How does a protein grip a surface that mixes grease with negative charge? This site on TsaE, a tRNA threonylcarbamoyladenosine biosynthesis protein from Gemmatimonadota, sets leucine and valine side chains among glutamates, and our nanobody has to accommodate both. The structures and effects I describe are all computed, and none is confirmed by experiment.

Here is the target: MTEGELRDWGRRFGRSAHAPLLVTIAGELGAGKTTLVQALCAGYGVTEEVTSPTFALVHEYQAPRSPVHHLDLYRLERPDQLDEIGWDELVSARAVVLVEWPERAGDRLPAGHVTLSLQHLPDDPGRRLLYAGWHP

Here is the starting nanobody, numbered sequentially along its chain: QVQLVESGGGLVQPGRSLRLSCAASGYSIRRYIMAWYRQAPGKQRELVASISSGGSTNYADSVKGRFTISRDNGKNTVYLQMNSLKPEDTAVYYCNVRFSRYWGQGTQVTVSS

In silico complex, binder last:
Amino acid sequence: MTEGELRDWGRRFGRSAHAPLLVTIAGELGAGKTTLVQALCAGYGVTEEVTSPTFALVHEYQAPRSPVHHLDLYRLERPDQLDEIGWDELVSARAVVLVEWPERAGDRLPAGHVTLSLQHLPDDPGRRLLYAGWHP
Amino acid sequence: QVQLVESGGGLVQPGRSLRLSCAASGYSIRRYIMAWYRQAPGKQRELVASISSGGSTNYADSVKGRFTISRDNGKNTVYLQMNSLKPEDTAVYYCNVRFSRYWGQGTQVTVSS
């Protein structure tokens, strides 16, 4: 999947999404997570700039069907730190919730979410593998 | 680092008004949900009002119709207009970035005759 194909996929996914929805986005640094998040948000109707947040500060974007909450757990040291930001309320909100670096949350991810994962292709730096699934 | 500084508290008579300000520094508040909480002596901290990044507001039942939260993203500031103050509104008022660890130091509001 090229960058352009990744953006097209993300927009289609965003157009079909309905709140509440939790989406996790995994992948190595530089794997295209920001591109995928931006495309998903654009498809969902976000018109403002989408930038990488931090664990400590959840970004909120406006869209016609619901808000989008966007956070990045890269700097999360321990899963129990999620209690400090009201994690349980955040992930159950009537919104689309986008979580980058979800593995840092350990078992604090609720059941019933979409899992997206991006991997580099070793022999093709211009392409990515996107895995999409449902975690019951 | 985000820093939040509340101001505008004080001692006022019942029925009067106060306007609280929360000045933020370190980051633009444009993309965040901002909130006012209060804590009276011996009680738990409670949500008073919140305002989304798009300007949608929510209020505790005890303050609806009397308090108004607003934001000025250009000044990086959040306000709480408190009208028709009652003795029950006496508390320390805190500014907070929702879903974060960032809290202001608080400003005391005392409503007494």

## Arg98Lys

Compared with the starting sequence, the binder carrying Arg98Lys shows a predicted gain in affinity. This CDR3 position forms a salt bridge with target Glu89 before and after. Lysine's compact charged tip may fit more easily, though the contacts don't show why. This mutant becomes the parent sequence, our basis for comparison.

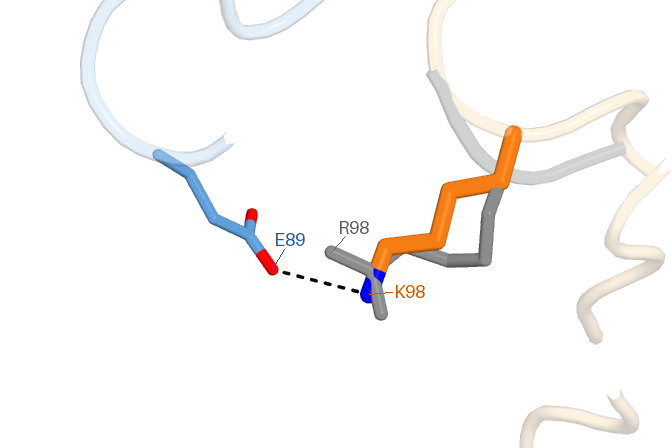
Arg98Lys beside target Glu89, with the old side chain gray, the new one orange and the target blue. In every panel, a dashed line is a polar contact in that particular model; the text counts only contacts that most of the models share.

## Tyr27Trp

If we make Tyr27Trp, predicted binding is comparable. In the parent sequence, this CDR1 tyrosine has no consistent target contact. The larger tryptophan reaches target Phe55, but to no apparent benefit, so tyrosine stays.

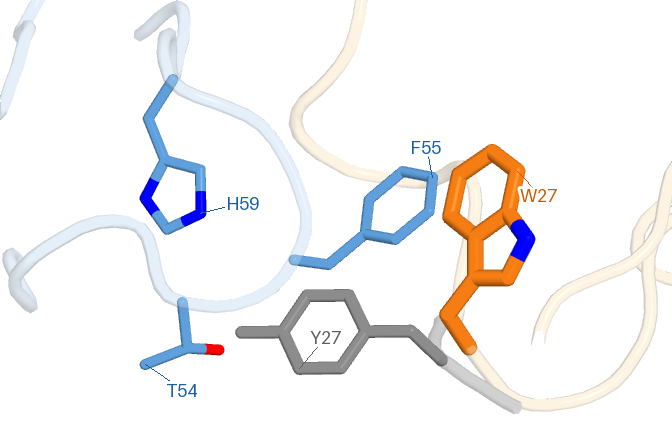
Tyr27Trp with target Thr54, Phe55 and His59.

## Ile33Leu and Phe99Leu

I read Ile33Leu with Phe99Leu as a large predicted loss. In the parent sequence, Ile33 in CDR1 rests against target Glu60, and Phe99 in CDR3 against target Val58, Glu89 and Leu90. The mutant has no reliable placement. Leucine may fill the ring's space poorly, but either mutation could be responsible.

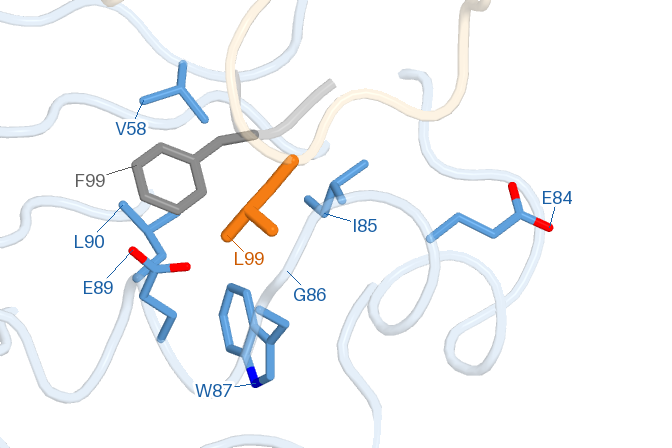
Phe99Leu laid onto the parent pose, near target Val58, Glu89 and Leu90.

## Gly54Leu and Phe99Val

Next come Gly54Leu and Phe99Val, and predicted affinity falls sharply. Gly54 in CDR2 only brushes target Glu60 and Gln62. We add bulk there while shrinking Phe99's hydrophobic surface, and no dependable pose remains to separate the effects.

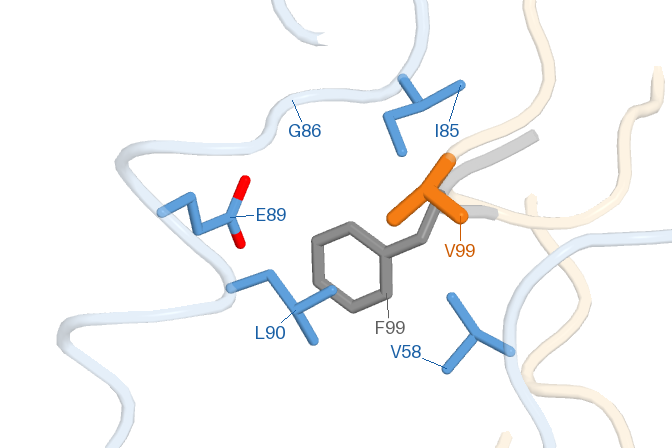
Phe99Val laid onto the parent pose, near target Val58, Glu89 and Leu90.

## Ser100Val

Against the parent sequence, the binder carrying Ser100Val shows a large loss of predicted affinity. This CDR3 serine grazes target Ala56, Glu84 and Ile85, and with valine the binding pose becomes uncertain. Perhaps the spot needs a side chain that is both small and polar.

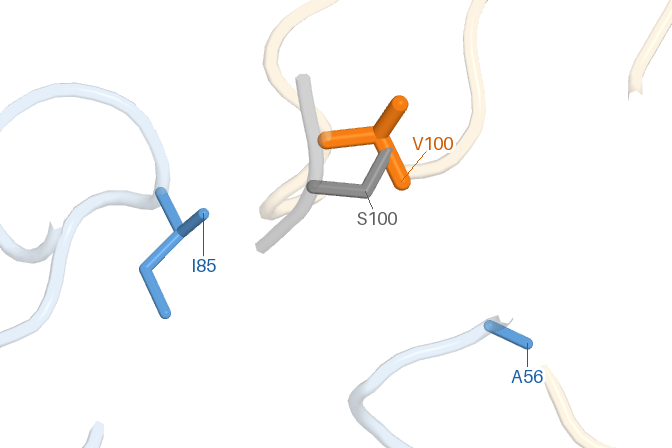
Ser100Val with target Ala56 and Ile85.

## Val97Thr

With Val97Thr, binding is expected to be far poorer. Val97 has no lasting target contact, yet exchanging a methyl for a hydroxyl leaves no trustworthy pose. I suspect the valine supports CDR3's shape, though contacts can't tell us.

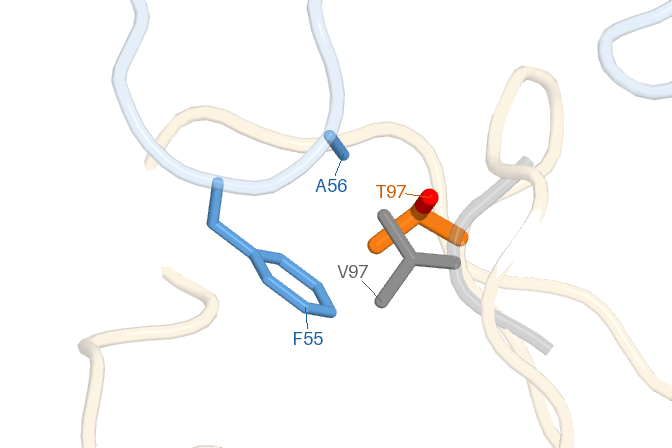
Val97Thr with target Phe55 and Ala56.

## Ile33His

I take Ile33His as a loss for predicted binding. Histidine keeps isoleucine's packing against target Glu60 and adds a hydrogen bond to it. That bond may not repay the cost of taking polar groups out of water, so we keep isoleucine.

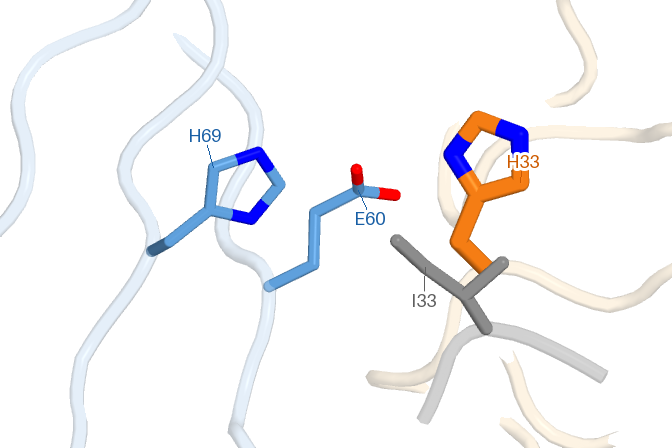
Ile33His with target Glu60 and His69.

## Ser52Asn and Phe99Val

For Ser52Asn with Phe99Val, predicted affinity is much worse. Ser52 in CDR2 lies lightly against target Glu60 and Gln62, and the mutant cannot be placed with confidence. All three mutants lacking Phe99 fare alike, which suggests the ring matters, although each carries a second mutation.

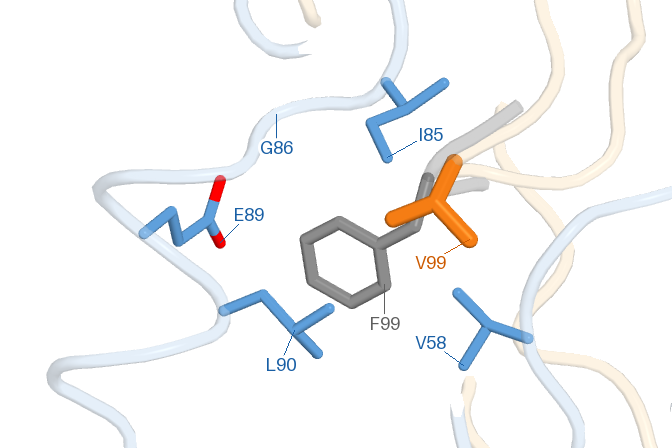
Phe99Val with target Val58, Glu89 and Leu90.

## Thr57Ala

Relative to the parent sequence, the binder carrying Thr57Ala shows essentially unchanged predicted affinity. Neither side chain at this CDR2 position holds a contact with the target, so there is presumably little to lose. Threonine stays.

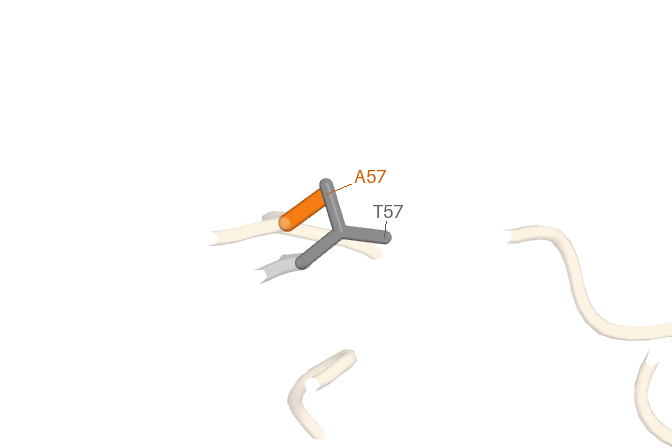
Thr57Ala, with no target residue close enough to draw.

## Tyr102Arg

If we introduce Tyr102Arg, modelled binding is far poorer. The CDR3 tyrosine lies against target Ala56, while the arginine mutant finds no convincing pose. However acidic the wider site, this nonpolar spot probably suits a ring better than a charge.

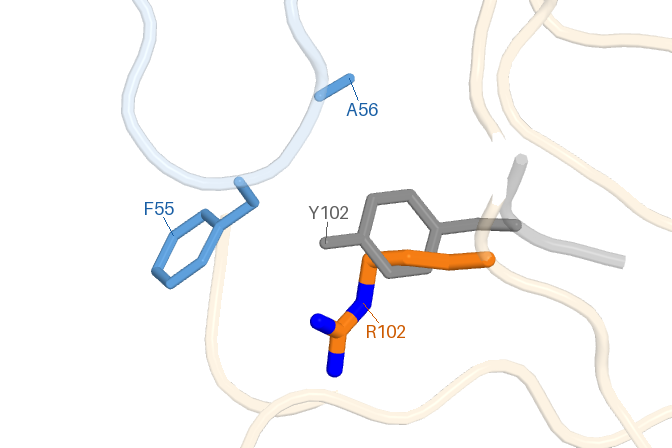
Tyr102Arg with target Phe55 and Ala56.

## Ser100Lys

To me, Ser100Lys is a heavy predicted loss. Serine's light contact with target Glu84 might invite a salt bridge, but lysine yields no reliable complex. Like valine, it may be too big beside target Ala56 and Ile85.

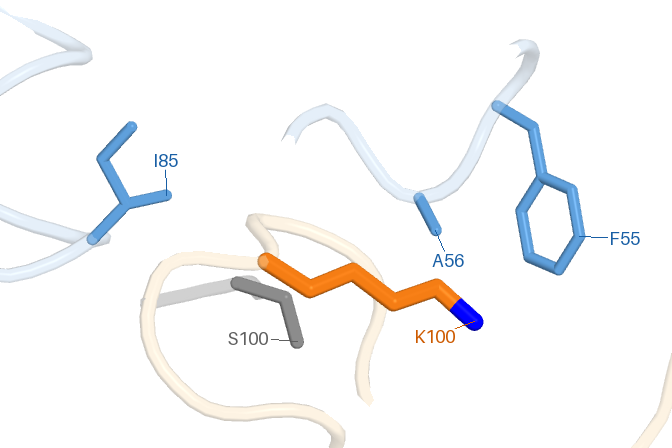
Ser100Lys with target Phe55, Ala56 and Ile85.

## Ser53Thr and Tyr102Phe

Now take Ser53Thr with Tyr102Phe: predicted affinity improves. In CDR2, threonine retains the hydroxyl and most of serine's hydrogen bonding to target Glu60 and Gln62, though one bond to the Glu60 backbone drops out. In CDR3, the ring sheds its hydroxyl and trades target Ala56 for Leu57, a plausible hydrophobic match. We can't divide the credit, and both mutations enter the parent sequence.

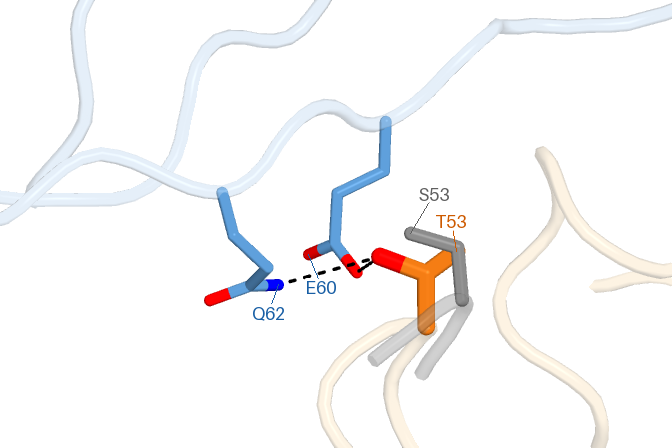
Ser53Thr with target Glu60 and Gln62.

## Tyr32Leu

Compared with this new parent sequence, the binder carrying Tyr32Leu shows a large predicted gain in affinity. The CDR1 tyrosine packs against target Leu57, Val58 and His59 and hydrogen-bonds to His59, whereas leucine only skims them.

But look at the rest of the binder. Tyr27 now packs against target Leu57 and bonds to His59, and Thr53 gains a hydrogen bond to the target's Glu60 backbone. My inference is that the smaller residue lets its neighbors settle in. This mutant becomes the parent sequence.

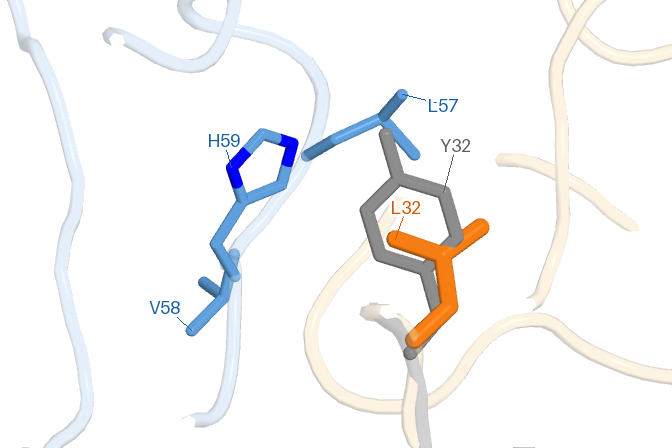
Tyr32Leu with target Leu57, Val58 and His59.

## Thr53Lys

If we make Thr53Lys, binding is predicted to be far poorer. Lysine forms a salt bridge with target Glu48, but of threonine's hydrogen bonds to Glu60 and Gln62, only the one from its own backbone survives. Binder Arg31 also loses Glu48, turning to target Glu49 and Thr51. The new bridge seems to cost an established network, so threonine stays.

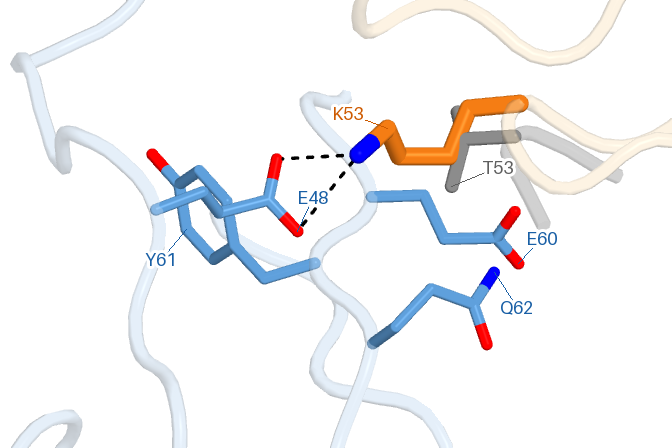
Thr53Lys with target Glu48, Glu60, Tyr61 and Gln62.

## Ser100Ala

As I see it, Ser100Ala is a predicted loss. Alanine still grazes target Ala56, Leu57 and Ile85, but no longer Glu84. Since smallness alone isn't enough, serine's hydroxyl may contribute, perhaps by shaping the loop. We keep serine.

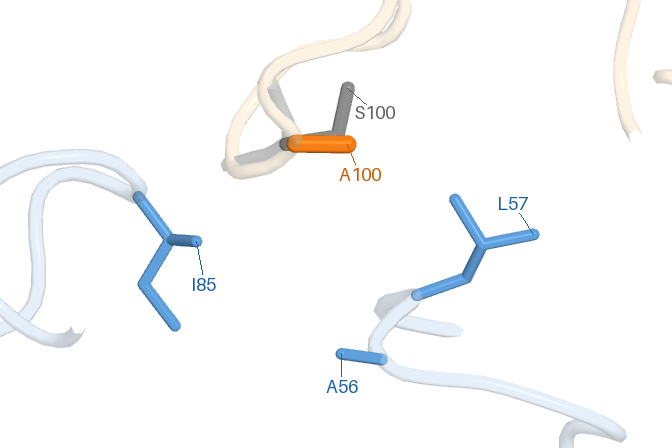
Ser100Ala with target Ala56, Leu57 and Ile85.

## Ile33Val and Ser100Lys

With Ile33Val and Ser100Lys, predicted affinity drops steeply. Valine still meets target Glu60, and lysine keeps serine's glancing contacts without gaining a salt bridge, but binder Phe102 loses target Leu57. I suspect the lysine, given its earlier result alone, though valine may contribute.

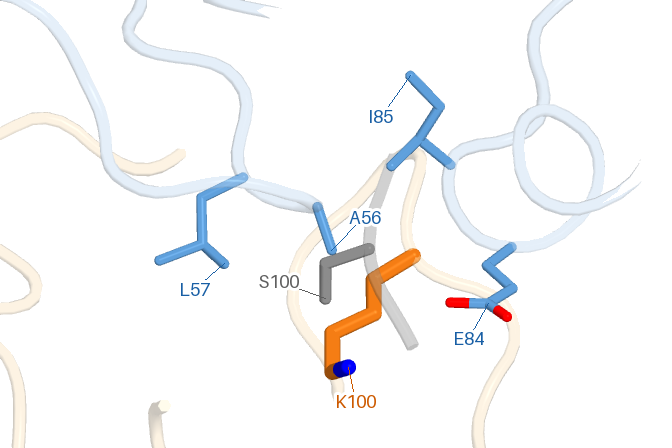
Ser100Lys with target Ala56, Leu57, Glu84 and Ile85.

## What this target wants

The best design carries Tyr32Leu, Ser53Thr, Arg98Lys and Tyr102Phe. It has a confidently modelled interface and is predicted to bind far better than the start.

Here is its sequence: QVQLVESGGGLVQPGRSLRLSCAASGYSIRRLIMAWYRQAPGKQRELVASISTGGSTNYADSVKGRFTISRDNGKNTVYLQMNSLKPEDTAVYYCNVKFSRFWGQGTQVTVSS

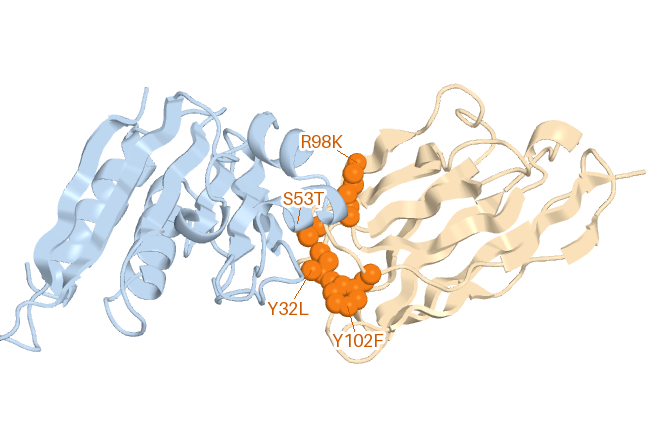
The final complex, with the target pale blue, the binder pale orange and the changed side chains as orange spheres.

The predictions favor aromatic rings on the hydrophobic stretch: binder Tyr27 and Phe102 on target Leu57, and binder Phe99 on target Val58 and Leu90. Nearby, they prefer leucine to tyrosine at binder position 32, apparently leaving Tyr27 room to reach target His59.

On the polar side, they favor binder Arg31 paired with target Glu48, and binder Lys98 with target Glu89. Target Glu60 is best met by the binder's Ile33 and a small hydroxyl side chain at 53, which also bonds to target Gln62.

Finally, they favor keeping binder Val97 and Ser100, however little these touch, and avoiding histidine at 33 and positive charge at 53, 100 or 102. Even on this acidic surface, an extra salt bridge or hydrogen bond can leave predicted binding worse.